Side-chain swaps in a minibinder against a Roseivirga response regulatory domain

The target was a response regulatory domain-containing protein from Roseivirga, possibly just one domain of it. Its site was a patch of loops and neighbouring helices, mixing hydrophobic and polar groups.

Target sequence: MLIGKQTPLNDTLLEALKIFMPNARLVSPRSFLAPDFMTGHSSAVVFVNLTDLTNEESDILTKLRTQFPGVKIVGMHTFMVPQMKDQILNRGFDAYLSFFDFSDDIEEVLESFGVYS

Starting minibinder, 94 residues: SSKIEMADEILDKAFKMDPEEIDEFAEKEAAEFLEKNKDDEDEEANKKIAELLKEILSDIKDQMLLFENMDDESFESLKRQARKAARKIVKDDS

Structure prediction before any mutation:
Amino acid sequence: MLIGKQTPLNDTLLEALKIFMPNARLVSPRSFLAPDFMTGHSSAVVFVNLTDLTNEESDILTKLRTQFPGVKIVGMHTFMVPQMKDQILNRGFDAYLSFFDFSDDIEEVLESFGVYS
Amino acid sequence: SSKIEMADEILDKAFKMDPEEIDEFAEKEAAEFLEKNKDDEDEEANKKIAELLKEILSDIKDQMLLFENMDDESFESLKRQARKAARKIVKDDS
């Protein structure tokens, strides 16, 4: 699952993610936080486009940790900000990747999660 | 290519302006990109490139505002990644 706004950039990101995660779907922050949100499949990994968030991050992390036990949560910015890497990981994300540069690192990250064999 | 050069120039200007000015700038530059490439046989591709460039500029604005005290290393990294992203969009959609 990719959590982000319904935008052409996120459609592009979703298609790139499908190379590694073929069943990935784009879900808006509002739809994900809705009380009636239901997923048809368990997600072992969730990608969160942090660039699209204003104040939803804490609620998204709380819902993921309480309702998706064992999920691995990847924080993404459109452009990686090295200054923020440690802060993002300390906020409860399991990895931090760039939207436009993740292809070099994503396989190693997914292997470390035990999702990509 | 001339499209890659246009995208690089757009980004160079964006990095020098106040973040609050970027949205209006993005609309103007997208329209100019389409006008300058209107005789290109890839009209649909050019529309997609222009739309994606506007979104990249909007994301640059958002990240500049979010990280108001960004250090020099992080800002140079953002600029490098934005240029890489623009080149990829032009290459993939041309």

The binder's helices 3 and 4 and the loop between them faced the site, from target Pro8 and Leu9 across Thr78 to Met84 and on to Phe100 and Asp101. All structures and binding changes here were computed, and none was checked by experiment. Each round made swaps in the baseline, meaning the best binder up to then.

1. E51A replaced a helix 3 glutamate that only grazed target Pro8. I'd call it neutral for predicted binding, and the baseline stayed. Ala51 made no lasting contact, so the glutamate had probably contributed little.

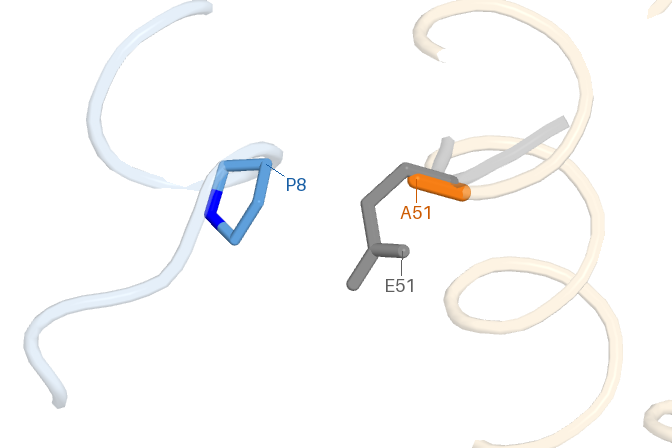
E51A beside target Pro8, with the old side chain gray, the new one orange and target residues blue. In every panel, a dashed line is a polar contact in that particular model; the text counts only contacts that most of the models share.

2. E55D shortened a helix 3 glutamate that lay against target Pro8 and Leu9 and hydrogen-bonded to the Leu9 backbone. The computed call: no difference, so it wasn't kept. Asp55 gave up Pro8 but held both interactions with Leu9, suggesting that the shorter acid reached far enough.

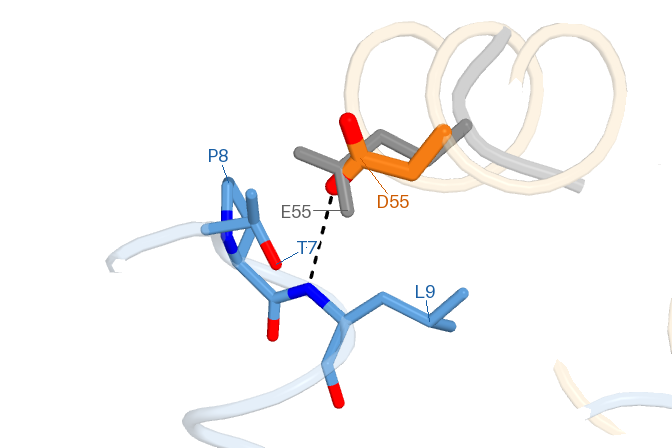
E55D with target Thr7, Pro8 and Leu9.

3. I56L, M70V and S74N came together. Ile56 in helix 3 brushed target Leu9, Phe79 and Phe100, loop residue Met70 brushed target Gln83, and Ser74 in helix 4 hydrogen-bonded to that glutamine's backbone. The predicted complex was about as tight as before, and the baseline stood. Leu56 settled against both phenylalanines, Val70 remained marginal and Asn74 bonded to Gln83. Binder Phe67 lost target His77 and binder Gln81 lost its bond to target Ser98, perhaps offsetting any gain.

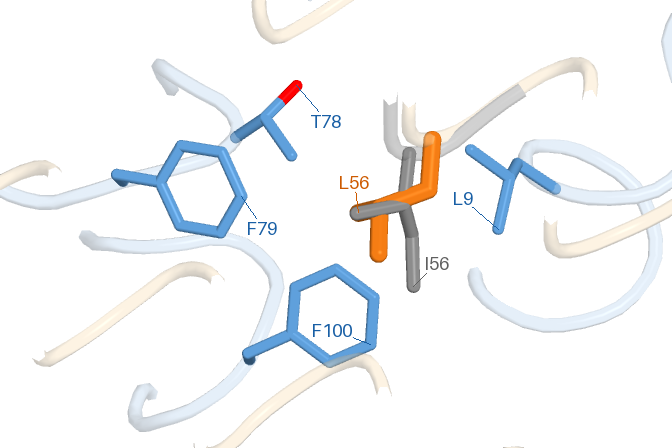
I56L with target Leu9, Thr78, Phe79 and Phe100.

4. I60Y and K84R changed a helix 3 isoleucine resting on target Phe79 and a helix 4 lysine salt-bridged to target Asp101. This variant was predicted to associate more readily and became the baseline. Arg84 kept the bridge, while Tyr60 only skimmed Phe79, and hydrogen bonds to target Gln83 and Ser98 disappeared. The contacts didn't explain the gain, and neither swap could be credited alone.

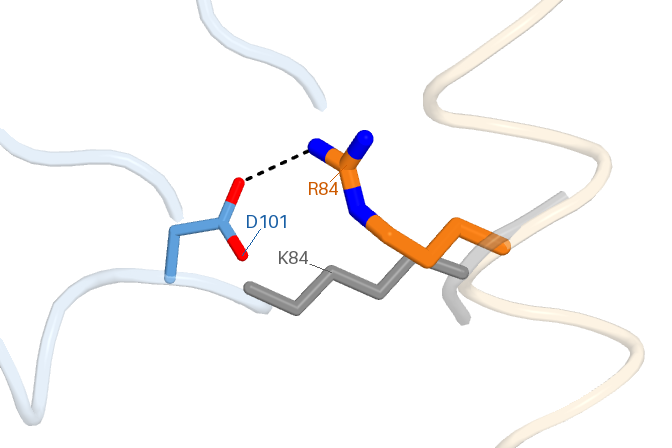
K84R with target Asp101.

5. D59R, Q81L and A85M touched both helices. Asp59 lay against target Thr51 and Thr78, bonding to the latter, close to the like charge of target Asp52. Gln81 rested on target Phe79 and Met80 and bonded to the Met80 backbone, while Ala85 met target Phe100. With these swaps, the binder was expected to grip far more loosely, and they were dropped. No reliable bound arrangement emerged. Leucine could not make glutamine's hydrogen bond, and the larger residues at 59 and 85 may have crowded the interface.

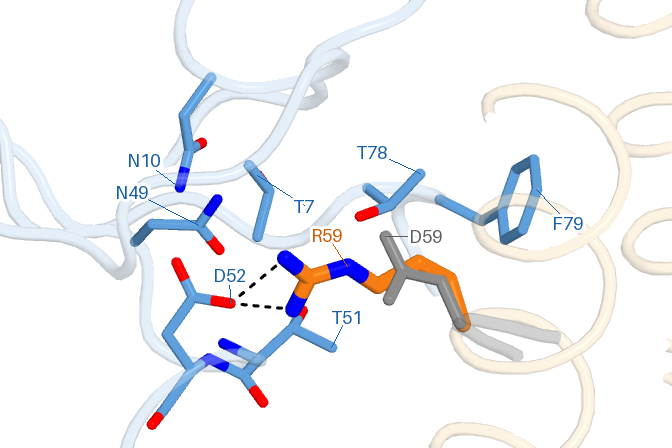
D59R with target Thr51, Asp52, Thr78 and Phe79.

6. D71L and Q81H replaced a loop aspartate at the fringe of target Gln83 and the glutamine bonded to the target's Met80 backbone. I'd call the pair a loser for predicted binding, so it was discarded. Leu71 had no steady partner, and His81 still lay on Phe79 and Met80 but lacked the bond. That loss plausibly mattered, though contacts along helix 3 also shifted.

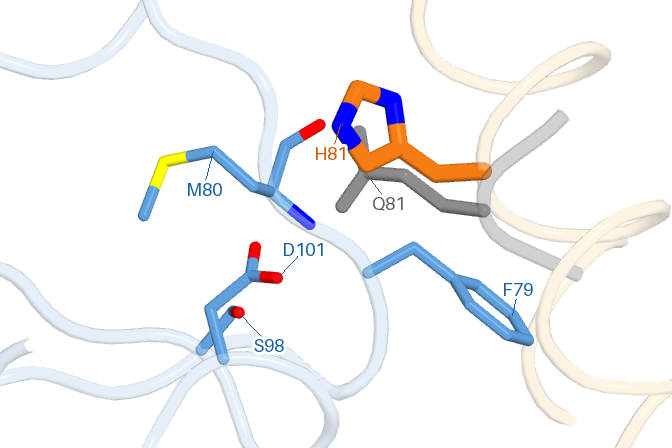
Q81H with target Phe79, Met80, Ser98 and Asp101.

7. A82T enlarged a helix 4 alanine that sat against target Phe79. The modelled call: worse, and alanine stayed. Thr82 still touched the ring, and binder Glu55 even gained a bond to target Thr7. My inference was that a branched, partly polar side chain fitted poorly in a space suited to a methyl group.

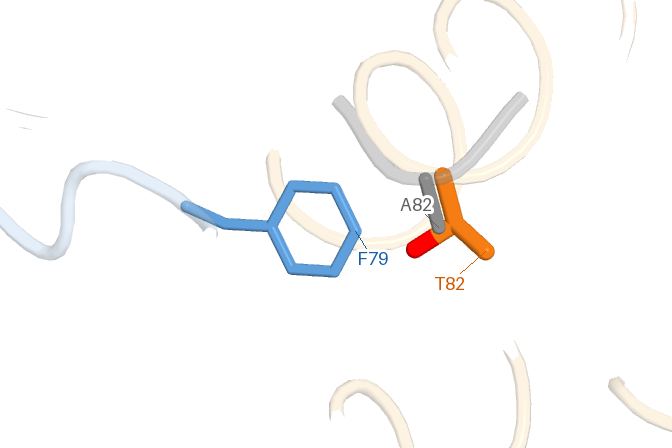
A82T against target Phe79.

8. E51A, D59S and F67L were combined. Glu51 had no steady partner, Asp59 bonded to target Thr78 near target Asp52, and loop residue Phe67 lay on target His77, Val81 and Met84. The resulting complex was predicted to be tighter and became the baseline. Ala51 now met target Pro8, Ser59 kept the Thr78 bond and reached target Phe79, and Leu67 retained only Val81. Removing an acid near Asp52 may have eased repulsion, but D59S was never tested alone.

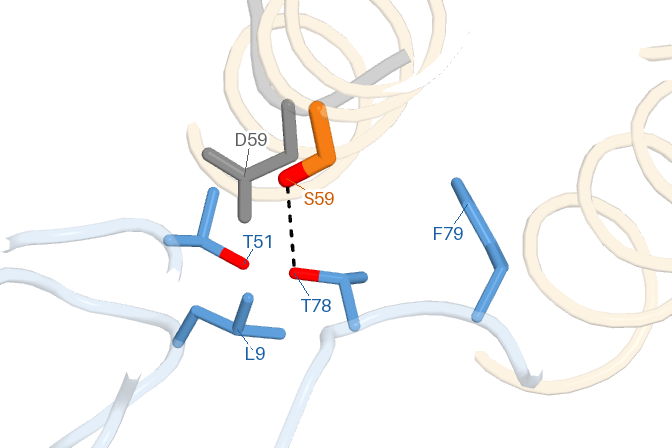
D59S with target Leu9, Thr51, Thr78 and Phe79.

9. L52H replaced the helix 3 leucine nestled against target Pro8 and Leu9. The variant was predicted to associate far less readily, and the baseline held. It had no dependable docked position. In this setting, a polar ring apparently couldn't substitute for leucine's hydrophobic contact.

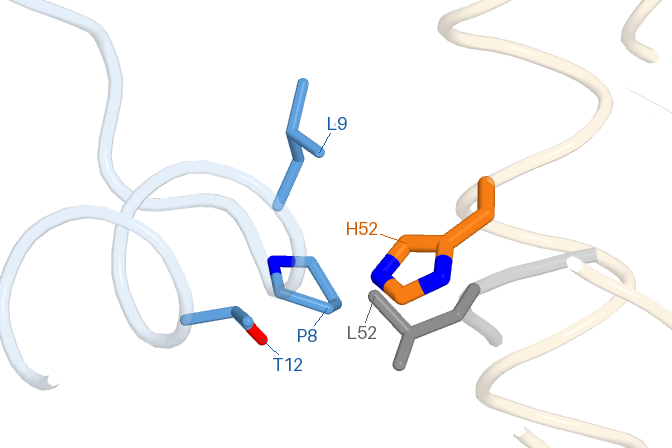
L52H with target Pro8, Leu9 and Thr12.

10. K88N shortened a helix 4 lysine that just reached target Phe100. Once it was made, the expected grip was looser, so lysine stayed. Asn88 made no steady contact, and binder Glu55 slipped off target Thr7. Lysine's long chain or charge may have helped, although such a faint contact explained little.

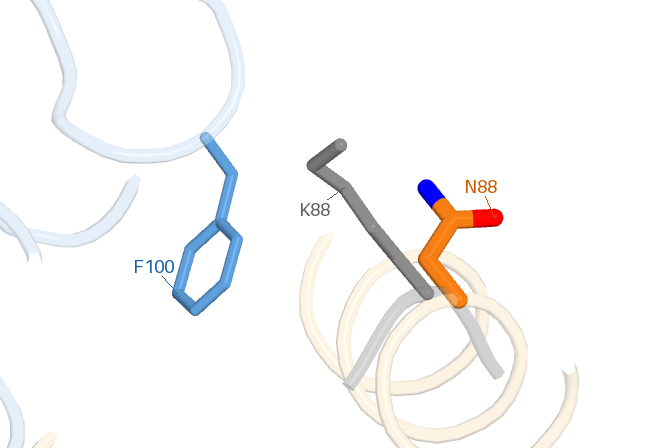
K88N near target Phe100.

11. L67Y and I89D changed the loop leucine on target Val81 and a helix 4 isoleucine on target Phe100. I'd call this a heavy loser for predicted binding, and neither was kept. The binder could not be placed with confidence. Putting a carboxylate against an aromatic face was my main suspect, but the tyrosine could also have interfered.

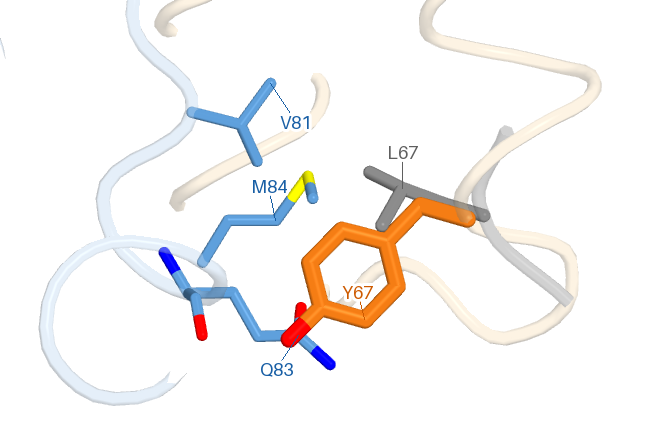
L67Y with target Val81, Gln83 and Met84.

12. S59H and Y60S altered neighbours in helix 3. Ser59 bonded to target Thr78 and touched target Phe79, which Tyr60 only skimmed. The computed call: far worse, and both were rejected. His59 kept the Thr78 bond and met target Thr51 but left Phe79, while Ser60 stayed marginal. Those modest changes hardly explained so large a drop, though tyrosine's bulk may have supported the binder's own fold.

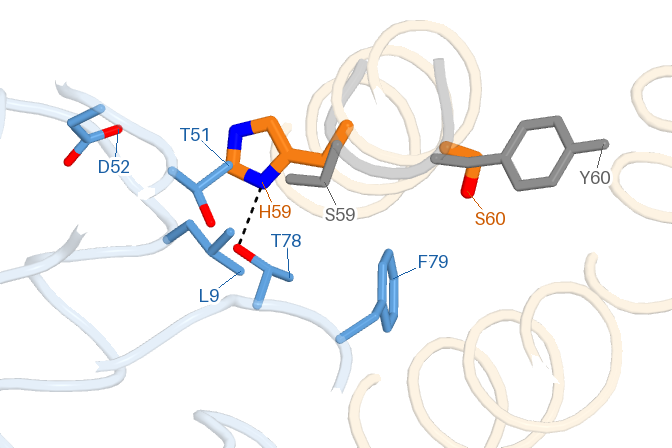
S59H and Y60S with target Thr51, Asp52, Thr78 and Phe79.

13. S59Q, Q81M and R84K replaced the serine bonded to target Thr78, the glutamine bonded to the target's Met80 backbone, and an arginine now only loosely near target Asp101. The complex was predicted to be much looser, leaving the baseline unchanged. No trustworthy binding mode appeared. As in round 5, a longer residue at 59 came with loss of the amide at 81, and either could have been responsible.

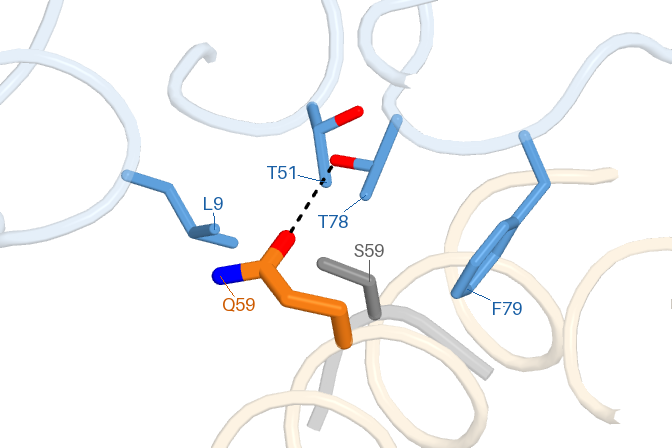
S59Q with target Leu9, Thr51, Thr78 and Phe79.

14. E55D and S74V changed the glutamate now lying along target Thr7, Pro8 and Leu9, and the serine at the edge of target Gln83. This variant was predicted to associate more readily and took over as baseline. Asp55 restored the Leu9 backbone bond, which had lapsed in round 8, and Val74 rested on Gln83. These gains apparently outweighed some lost contact with target Phe79 and Phe100. E55D had been neutral alone, but on another baseline, so the credit remained shared.

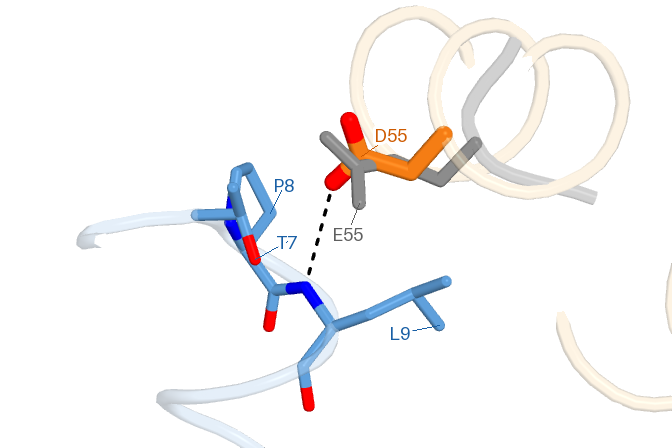
E55D with target Thr7, Pro8 and Leu9.

15. A82W put a large aromatic side chain in place of the alanine against target Phe79. With it, the binder was expected to grip far more loosely, so alanine stayed. The model found no convincing docking. Together with round 7, this suggested that there was little spare room beside the ring.

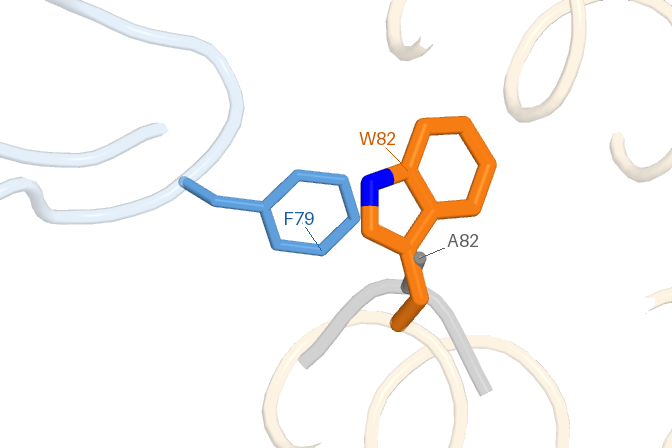
A82W against target Phe79.

16. L52E and L78M replaced the leucine on target Pro8 and Leu9 and a helix 4 leucine on target Phe79. I'd call the pair a major loser for predicted binding, and it was dropped. The bound arrangement became uncertain. A charge against that hydrophobic patch seemed the likelier problem, though the methionine wasn't tested separately.

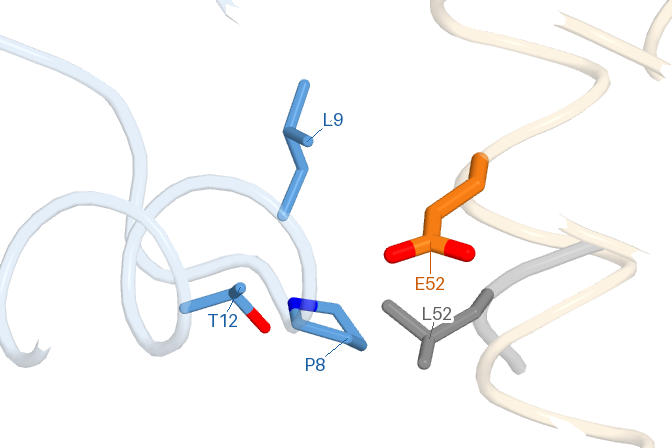
L52E with target Pro8, Leu9 and Thr12.

17. L66Q changed a helix 3 leucine that had no steady contact with the target. The modelled call: better, making this the baseline. Gln66 hydrogen-bonded to the backbone of target Leu50, Thr51 and Leu53. Binder Met70 also gained target Met84, while binder Leu78 lost target Phe79. An amide can both donate and accept hydrogen bonds, which likely suited backbone groups that leucine had left unused.

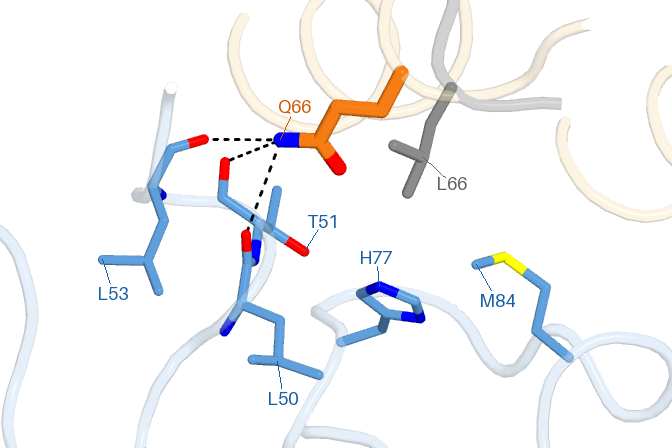
L66Q with target Leu50, Thr51, Leu53, His77 and Met84.

18. L52H and D62N replaced the leucine on target Pro8 and Leu9 and a helix 3 aspartate that grazed target Lys5 and Thr51. The complex was predicted to be tighter, and both were carried forward. His52 kept leucine's contacts and added hydrogen bonds to the Pro8 backbone and target Thr12. Asn62 lay against Thr51 and bonded to its backbone, binder Gln63 also bonded to Thr51, and binder Ser59 and Leu78 regained target Phe79. Given round 9, histidine's fit seemed to depend on context, perhaps on Asn62 or the swaps kept in between.

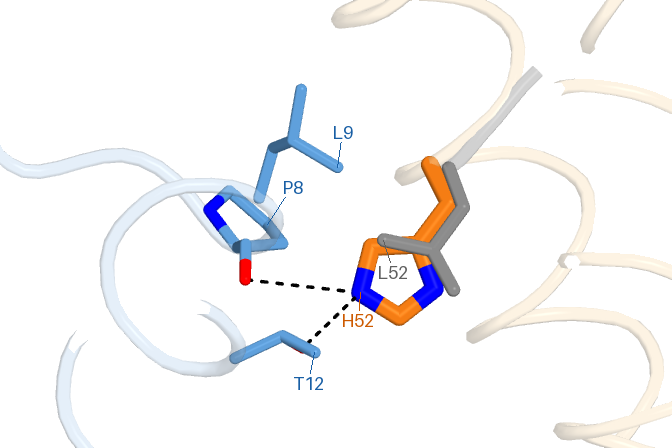
L52H with target Pro8, Leu9 and Thr12.

19. Q63T shortened a helix 3 glutamine that lay across target Thr51, His77 and Phe79, bonding to Thr51 and the Phe79 backbone. The variant was predicted to associate less readily and wasn't kept. Thr63 only brushed target Thr51, Phe79 and Val81, and binder Met70 lost target Met84. Threonine was probably too short to bridge the two target loops.

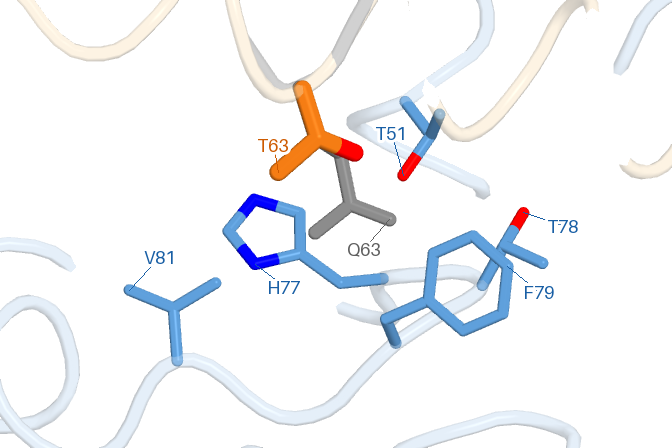
Q63T with target Thr51, His77, Thr78, Phe79 and Val81.

The best design was the one from round 18, carrying E51A, L52H, E55D, D59S, I60Y, D62N, L66Q, F67L, S74V and K84R. Its interface was modelled with confidence, and it was predicted to bind far better than the start.

Final sequence: SSKIEMADEILDKAFKMDPEEIDEFAEKEAAEFLEKNKDDEDEEANKKIAAHLKDILSSYKNQMLQLENMDDEVFESLKRQARRAARKIVKDDS

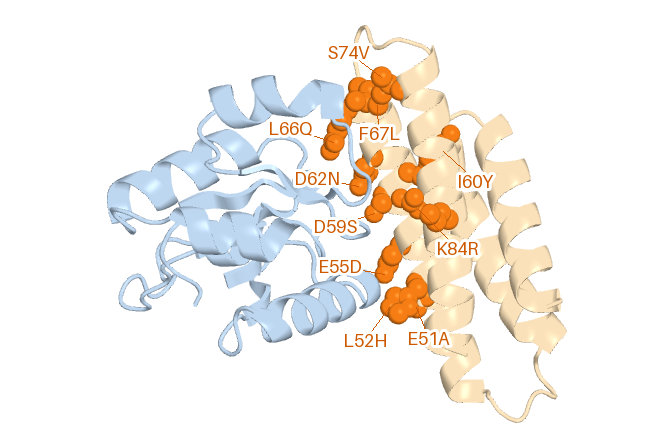
The whole final complex, with the target pale blue, the binder pale orange and side chains that differ from the start as orange spheres.

For this target, the predictions favored a close hydrophobic fit bordered by hydrogen bonds, many to the target's backbone. Target Phe79 was central, met by binder Leu78 and a small Ala82, while target Phe100 took binder Ile56, Ala85 and Ile89. Long amides suited binder positions 63 and 66, and single swaps supported both. Asn62 beside target Thr51, a small neutral Ser59 at target Thr78 and Gln81 at target Met80 were favored too, though only on evidence from combined swaps.

At the edges, target Pro8 and Leu9 took an acid at binder 55 and leucine at 52, or histidine in the final setting. Binder Leu67, Met70 and Val74 gave hydrophobic cover to target Gln83 and Met84, and a basic residue at binder 84 paired with target Asp101. The predictions argued against enlarging binder Ala82, shortening Gln63 or trading Lys88 for asparagine. Less certainly, they also argued against long or bulky residues at 59, losing the amide at 81, and acids at the hydrophobic contacts made by 52 and 89.